Point mutations in a minibinder against a Flavobacterium DUF6705 domain-containing protein

A methionine marked the site on this target, a DUF6705 domain-containing protein from Flavobacterium. It lay on a target strand that paired with the first strand of a 74-residue minibinder, and it also met side chains from the binder's first helix. All structures and binding outcomes described here came from computational prediction, and none was measured.

Target sequence: MKTIQYIKIMLFVVITINCNAQTSVVDLLDDDGSAITNTYYKDVNNLLNPFEGTYLYTNGNTSFKIILVKVVQQYNGRYYEDLLIGEYKYIENGVLKVNTLPELSTVYNNQRVHNIDGNSIIYNNDRAWKCPLCATGEKRLETSIRDASTDRYALLFMRKVMVGSQEALSIKISQVTMTSYQVGTTPPPAFSLPFGEYTLIKQ

Starting binder sequence: MKYEGEVELRSSSADPDDYTEDEALKLGFFLLIKRKDFEKAHEARLIERKRIEEQTDPDDPLAVVITYVFTFET

Backbone model:
């Protein structure tokens, strides 16, 4: 009987669709690093939003420009997430060292490919970046930055601050560096961006 | 195909970076996910790990560079 067969087929399809359609949501504040397949790690409280913008550090003929953009619910090959992405330009003593800003307009299949990316929330008392001037419970970010000239990464910590009446971004380019390469190839050269803490004025 | 993920930590008495081997492994694995030429990084399996420690300041015995090397295979 065709009608009974269609009902069985439709019921089977509905069951499989329902099983595949459910996506659990985890607040970024509750992210424990489990990276559960097909879970949505969501910026429920919009903690990433204030960090969006264009920021500039200058010291004589040295400058460092960062542009940050929030991406919503992107799939990274394992799970869905809200994150910041970004690109940068570094000039040292009047010499252009790295410029990744043109990549900002590219939409990658995995947006974590951008040269700045991340969504890890840290508090005022994080052990890796001390903040005596932070308010108790103040939230900051841990991201990463890729040195495009060497293909090595460093951890990039971020705090929103004010310099007088101007919005600014306080950062630390940490000495925790990372790389990957295919076995049997020459490892990349050492990370070449300047480690340390910088204050960048919002443009 | 085999890839190495290297995580380098610099630590001293004045600026301790105390990431554990498990935290370093997570960083090394997430770096594989970022590679444009390694589409199945989320399926990579750890097959080897190595820890190298080098002293960096004779006046600070806690001043070290620690390098974790993780080998992954698909």
């Amino acid at each position: 009987m065709k009608t009974i067969q269609y009902i069985k087929i439709m019921l089977f399809v509905v069951i499989t669709i329902n099983c595949n359609a459910q996506t659990s949501v985890v607040d970024l504040l509750d992210d424990d690093g489990s990276a559960i397949t097909n879970t949505y790690y969501k910026d429920v409280n919009n903690l990433l939003n204030p960090f969006e913008g264009t920021y500039l550090y200058t010291n004589g003929n040295t400058s460092f420009k960062i542009i940050l953009v929030k991406v919503v619910q992107q799939y990274n090959g394992r799970y869905y997430e809200d994150l910041l992405i970004g690109e940068y330009k570094y000039i040292e003593n009047g010499v252009l060292k790295v410029n990744t800003l043109p990549e900002l307009s590219t939409v990658y299949n995995n947006q974590r490919v951008h040269n700045i990316d991340g969504n890890s929330i840290i508090y005022n008392n994080d052990r890796a970046w001390k903040c005596p001037l932070c308010a108790t419970g103040e939230k900051r970010l841990e991201t990463s930055i890729r040195d495009a000239s060497t293909d090595r990464y460093a951890l990039l910590f971020m705090r929103k601050v004010m310099v007088g009446s101007q919005e600014a971004l306080s950062i630390k380019i940490s000495q925790v560096t990372m790389t990957s390469y295919q076995v049997g190839t020459t490892p990349p050269p050492a990370f070449s961006l300047p480690f340390g803490e910088y204050t960048l004025i919002k443009q | 195909m085999k890839y190495e993920g290297e995580v380098e930590l610099r630590s001293s008495s004045a600026d301790p970076d105390d990431y554990t081997e498990d935290e370093a492994l997570k960083l090394g694995f997430f770096l594989l996910i970022k590679r444009k030429d390694f589409e199945k990084a989320h399926e990579a399996r750890l097959i080897e790990r190595k820890r190298i420690e080098e002293q960096t300041d004779p006046d600070d015995p806690l001043a070290v560079v620690i390098t974790y090397v993780f080998t992954f295979e698909t």

Each design carried one binder mutation and was compared with its parent, the working design, meaning the best sequence up to that point.

(1) The complex with the binder bearing Glu6Ile was predicted to be no different in strength from the starting complex. On the first strand, Glu6 had formed a salt bridge with target Arg152 and a hydrogen bond to Tyr181. Isoleucine lost both, but kept the backbone hydrogen bond with target Thr179 and lay against Thr179 and Tyr181. Nonpolar contact from a good strand former may have offset the polar losses. The mutation was not retained.

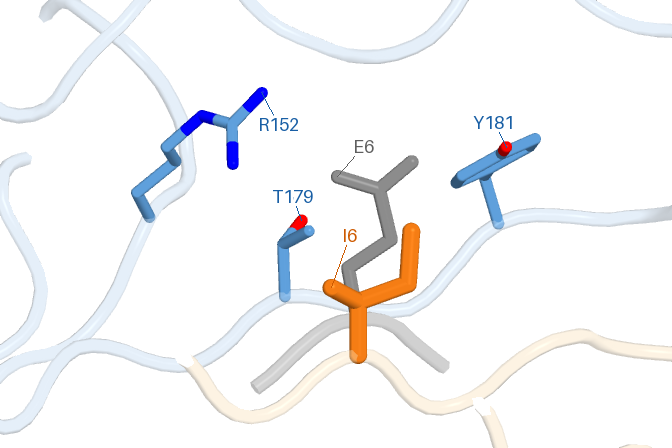
Glu6Ile, with the old side chain in gray, the new one in orange and target Arg152, Thr179 and Tyr181 in blue. In every panel, a dashed line is a polar contact in that particular model; some don't hold up in repeat predictions, and the text doesn't count them.

(2) Against the working design, Ile33Ser tied on predicted binding. This first-helix residue hydrogen bonded to target Asn110 through the backbone, and serine did the same, suggesting that the branched side chain added little. Ile33 was kept.

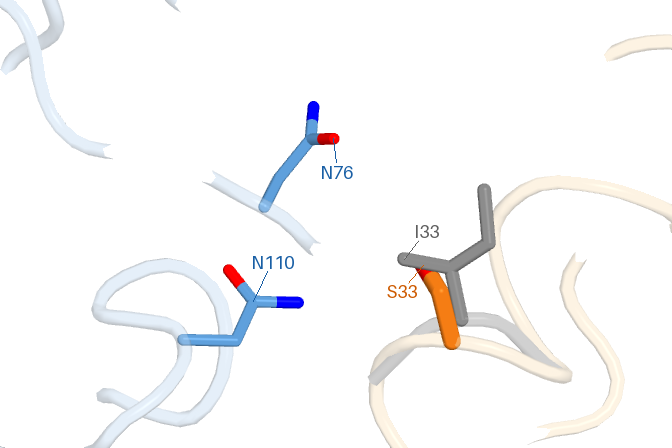
Ile33Ser with target Asn76 and Asn110.

(3) In the Glu23Lys variant, the modelled interaction with the target was preserved. Glu23, on the first helix, had paired with target Arg127, whereas lysine formed a salt bridge with target Glu142. Having a partner of either sign within reach probably made the charge reversal tolerable. The working design was unchanged.

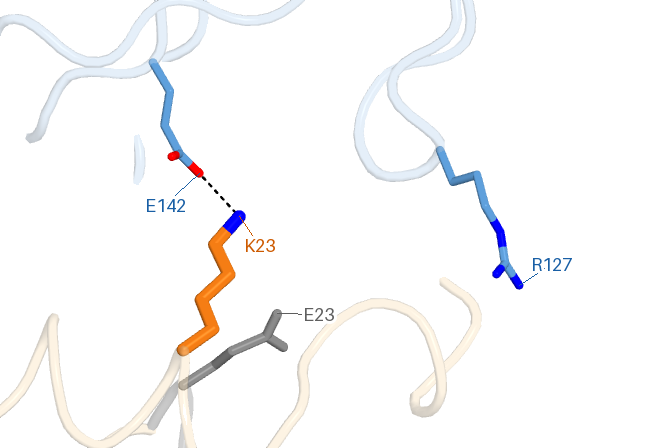
Glu23Lys with target Arg127 and Glu142.

(4) The Glu4Asn variant was predicted to bind far more weakly than the working design and was discarded. Glu4, on the first strand, had paired with the backbone of target Tyr181, made a further hydrogen bond to that residue and rested against Tyr181 and Val183. The variant could not be placed reliably on the target, so its contacts were unknown. Asparagine is short and a poor strand former, and it may have undermined both pairing and packing.

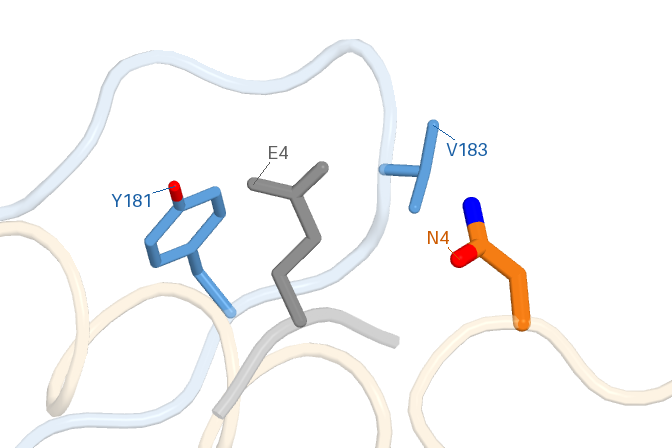
Glu4Asn, overlaid on the earlier design's pose, with target Tyr181 and Val183.

(5) Glu8Phe was computed to leave complex formation unaffected. Glu8 had contributed a backbone hydrogen bond from the first strand to target Thr177. Phenylalanine kept it and added contact with target Arg152. Aromatic rings often sit well against arginine, but this contact brought no evident benefit, and Glu8 stayed.

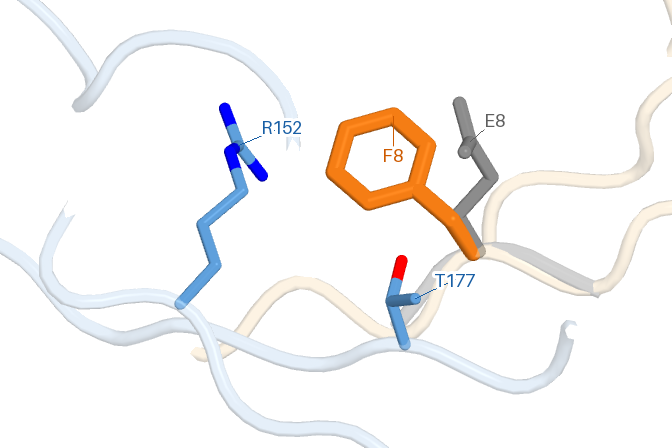
Glu8Phe with target Arg152 and Thr177.

(6) With Tyr3Asn, the modelled complex was about as tight as with the working design. The tyrosine, early in the first strand, had leaned on target Tyr181 and Gln182, while asparagine only grazed these residues and Val183. The ring's packing therefore appeared dispensable in this background. The mutation was not carried forward.

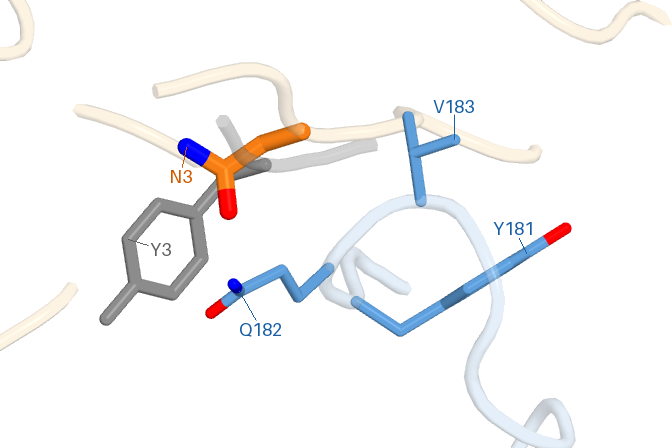
Tyr3Asn with target Tyr181, Gln182 and Val183.

(7) Glu8Lys drew level with the working design on predicted binding and was set aside. The backbone hydrogen bond with target Thr177 again persisted. Acidic, aromatic and basic residues had performed alike here, which implied that binder position 8 acted mainly through its main chain.

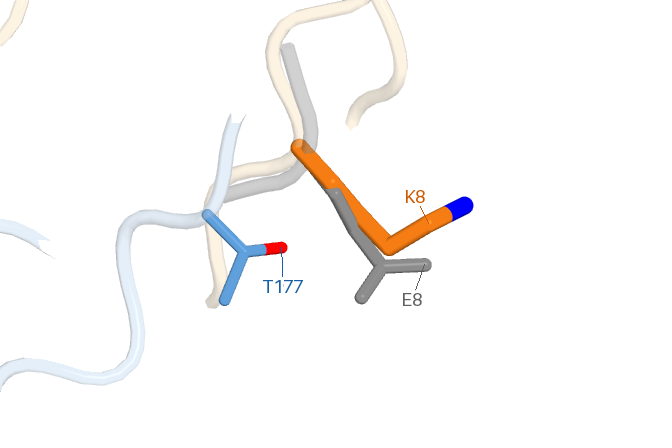
Glu8Lys with target Thr177.

(8) In the Asp15Met variant, the computed interaction was maintained. Asp15, in a binder loop, had formed a salt bridge with target Lys172, and methionine made only glancing contact with Lys172 and Gln175. Contacts appeared elsewhere, including a backbone hydrogen bond between binder Arg10 and target Gln175. Either these compensated or the salt bridge was worth little. Asp15 was retained.

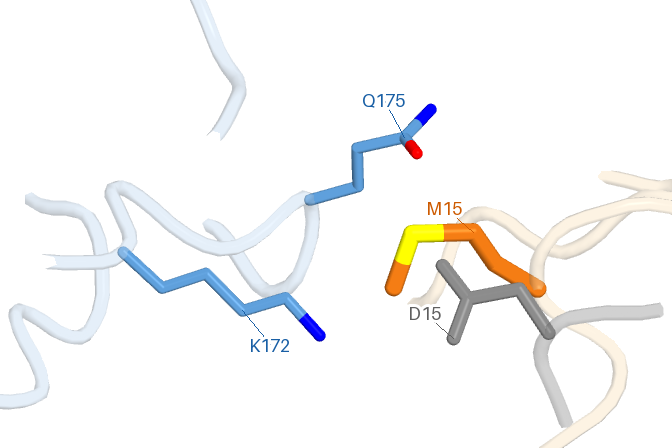
Asp15Met with target Lys172 and Gln175.

(9) The Met1Leu variant was expected to bind on par with the working design and was not adopted. The binder's first residue had rested on target Gln182, which leucine scarcely reached. Chain ends are often mobile, which may explain why the loss did not register.

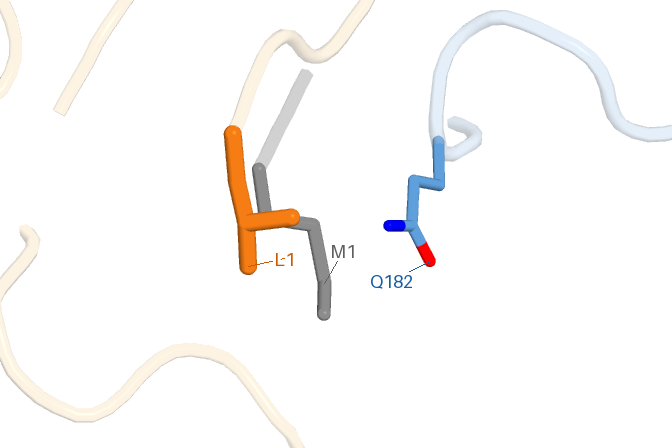
Met1Leu with target Gln182.

(10) Thr71Leu was predicted to disfavor complex formation strongly and was rejected. Thr71, on the binder's third strand, had only brushed target Val183, and the variant yielded no trustworthy binding arrangement. Direct contacts did not explain so large an effect. Replacing a small, beta-branched residue with a bulkier one might have disturbed the binder's sheet or its approach to the target.

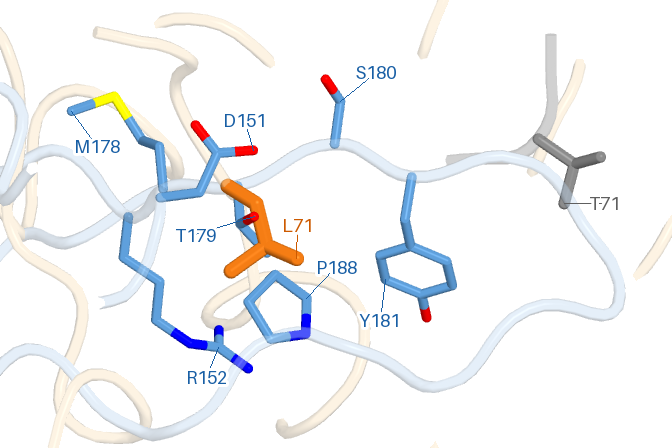
Thr71Leu, overlaid on the earlier design's pose, with target residues including Met178, Thr179, Ser180 and Tyr181.

(11) The complex with the binder bearing Leu9Ile was predicted to be tighter than with the working design. Both side chains packed from the first strand onto target Val176. In the variant, neighbouring binder Arg10 gained a backbone hydrogen bond with target Gln175, and binder Phe38 met target Ser180 and Tyr181. Beta-branched isoleucine favors strand geometry and may have steadied this end of the pairing. The Arg10 bond had also appeared with Asp15Met without benefit, so it was probably not the whole explanation. Leu9Ile entered the working design.

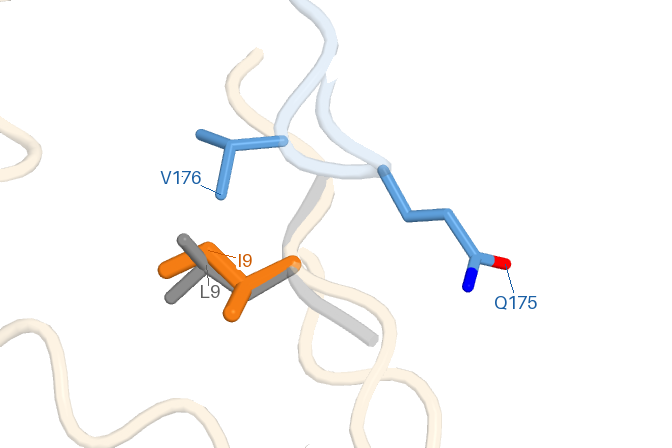
Leu9Ile with target Gln175 and Val176.

(12) Against the updated working design, Val7Asn lost on predicted binding. Val7, on the first strand, had packed against target Met178, whereas asparagine held no stable contact with the target. The salt bridges from binder Asp15 to target Lys172 and from binder Asp18 to target Arg127 also disappeared. A polar amide was presumably a poor partner for methionine and a weaker support for the strand. Val7 was kept.

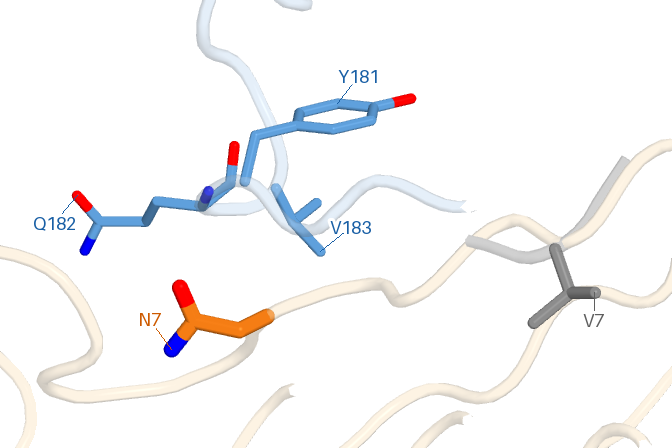
Val7Asn, with the old binder overlaid on the new pose, beside target Tyr181, Gln182 and Val183.

(13) In the Ile33Tyr variant, the predicted interaction was preserved. Tyrosine kept the backbone hydrogen bond to target Asn110 and both packed against and hydrogen bonded to target Arg78. Meanwhile, binder Glu6 and Phe38 lost contacts along the target strand, possibly cancelling the gain. As with serine, changing this side chain made little difference, and Ile33 remained.

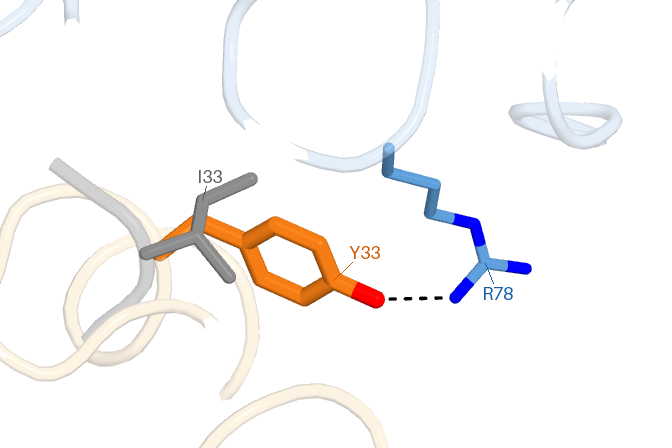
Ile33Tyr with target Arg78.

(14) The Asp17Leu variant was predicted to bind more strongly than the working design. Asp17, in the loop before the first helix, had hardly touched target Val176. Leucine settled against target Ala128, and adjacent binder Asp18 gained a backbone hydrogen bond to target Arg127. This small nonpolar patch probably suited a hydrocarbon better than a carboxylate, which is costly to remove from water. The working design became Leu9Ile/Asp17Leu.

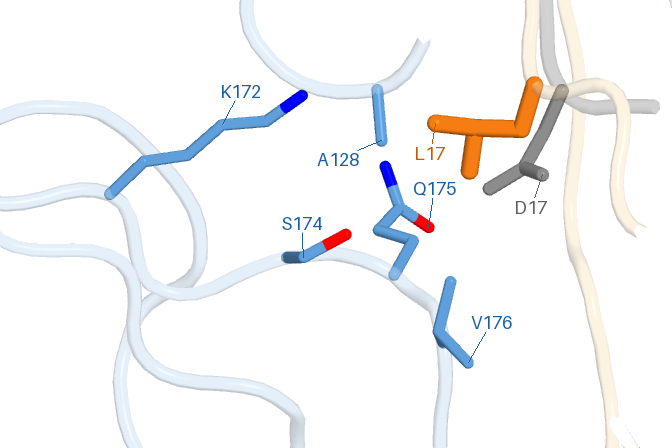
Asp17Leu with target Ala128, Lys172, Ser174, Gln175 and Val176.

(15) Tyr19Arg was computed to disfavor complex formation. From the same loop, Tyr19 had covered target Ala128, Leu155 and Val176. Arginine exchanged that packing for a salt bridge with target Glu142. The ion pair apparently could not replace a ring seated on nonpolar side chains, and Tyr19 was retained.

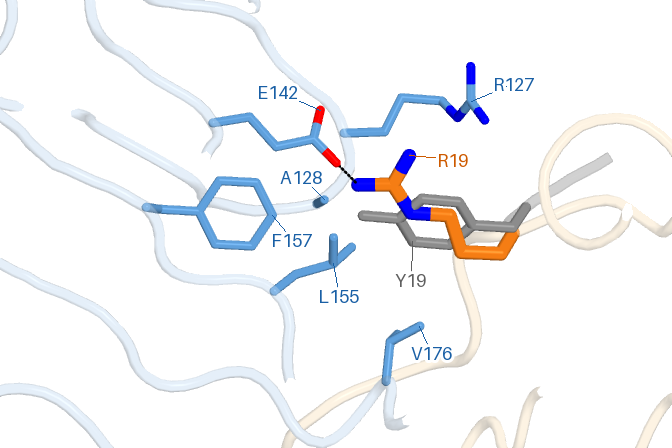
Tyr19Arg with target residues including Ala128, Glu142, Leu155 and Val176.

(16) With Leu31Val, the modelled complex was tighter than with the working design. Leu31, on the first helix, had contacted target Tyr153, Met178, Thr179 and Ser180, and valine kept all but Ser180. Binder Tyr3 gained packing on target Tyr181 and a hydrogen bond to Gln182, while binder Met1 left target Gln182 and binder Arg35 lost a salt bridge with target Asp151. The smaller side chain may have let helix and strand settle more comfortably while still covering the methionine. Leu31Val was carried forward.

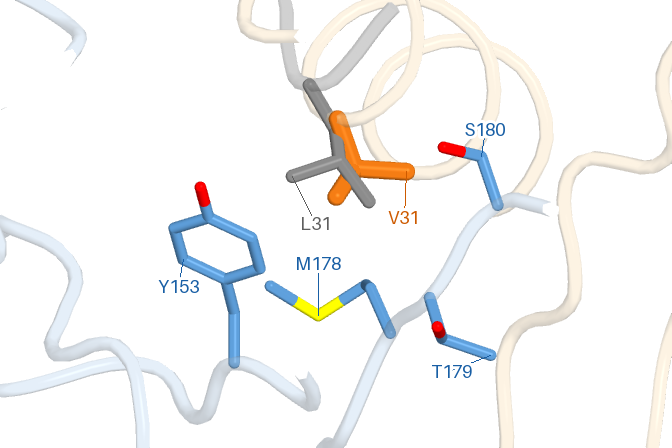
Leu31Val with target Tyr153, Met178, Thr179 and Ser180.

(17) Against this working design, Glu4Ile tied on predicted binding and was not adopted. Like glutamate, isoleucine paired with the backbone of target Tyr181 and lay against Tyr181 and Val183. Read alongside Glu4Asn, this suggested that binder position 4 needed packing surface and compatibility with a strand, and that its charge was optional.

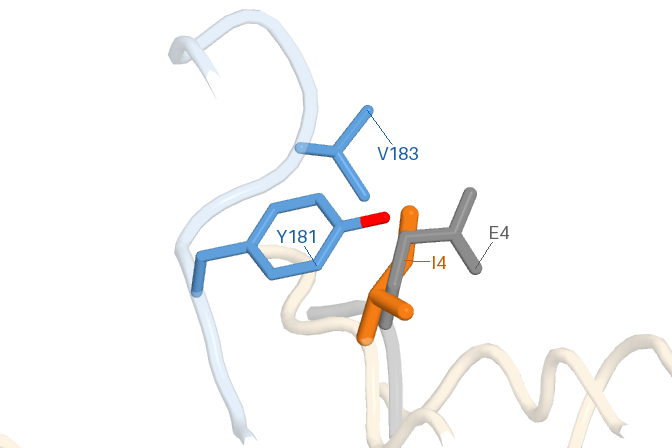
Glu4Ile with target Tyr181 and Val183.

(18) In the Asp18Glu variant, the computed interaction was preserved. Loop residue Asp18 had formed a salt bridge with target Arg127, which the longer glutamate only skimmed, and binder Tyr19 lost contact with target Ala128. Neither contact appeared essential, and the working design stood.

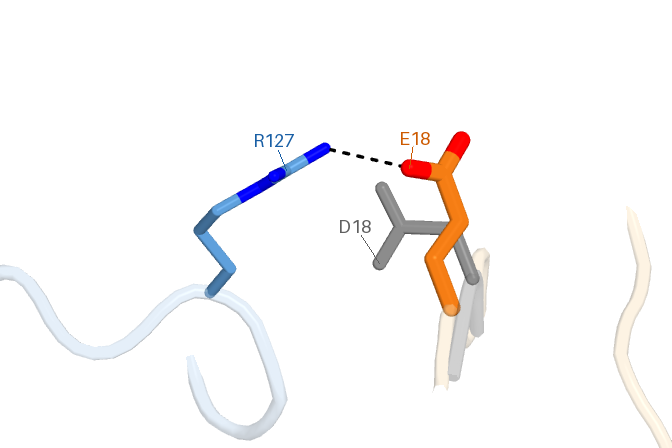
Asp18Glu with target Arg127.

The best design overall was Leu9Ile/Asp17Leu/Leu31Val. It was predicted to bind far better than the starting sequence, and its interface was modelled with confidence.

Final binder sequence: MKYEGEVEIRSSSADPLDYTEDEALKLGFFVLIKRKDFEKAHEARLIERKRIEEQTDPDDPLAVVITYVFTFET

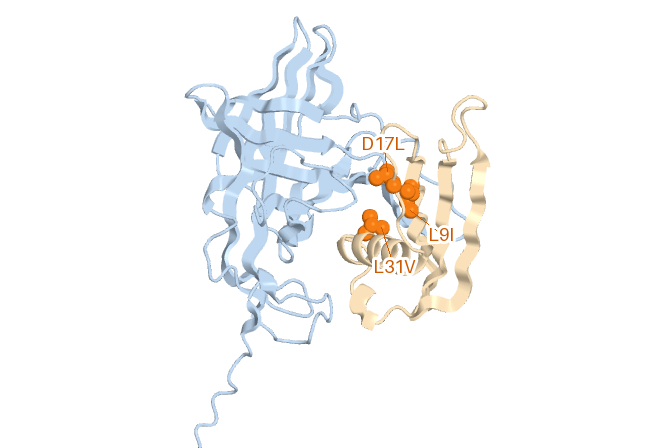
The whole final complex, with the target in pale blue, the binder in pale orange and the side chains of Leu9Ile/Asp17Leu/Leu31Val as orange spheres.

Taken together, the predictions favored a binder that paired a strand with target residues Gln175 to Val183, through the backbone of binder positions 2, 4, 6, 8 and 10. Along that strand they favored glutamate or isoleucine at position 4, valine at 7 against target Met178, and isoleucine over leucine at 9 against target Val176. Nonpolar cover beside the strand completed the preferred interface: binder Leu17 on target Ala128, the ring of binder Tyr19 on target Leu155 and Val176, and a compact valine at binder position 31 on target Tyr153 and Met178. Binder Leu27 also covered the methionine, and binder Lys34 paired with target Asp117, but neither was varied.

The substitutions tried at binder positions 1, 3, 6, 8, 15, 18, 23 and 33 were tolerated, and the salt bridges among them could individually be lost or exchanged at no evident cost. The predictions argued against asparagine at binder positions 4 and 7, against trading the ring at 19 for a charge, and against leucine in place of Thr71, despite that residue's marginal contact with the target.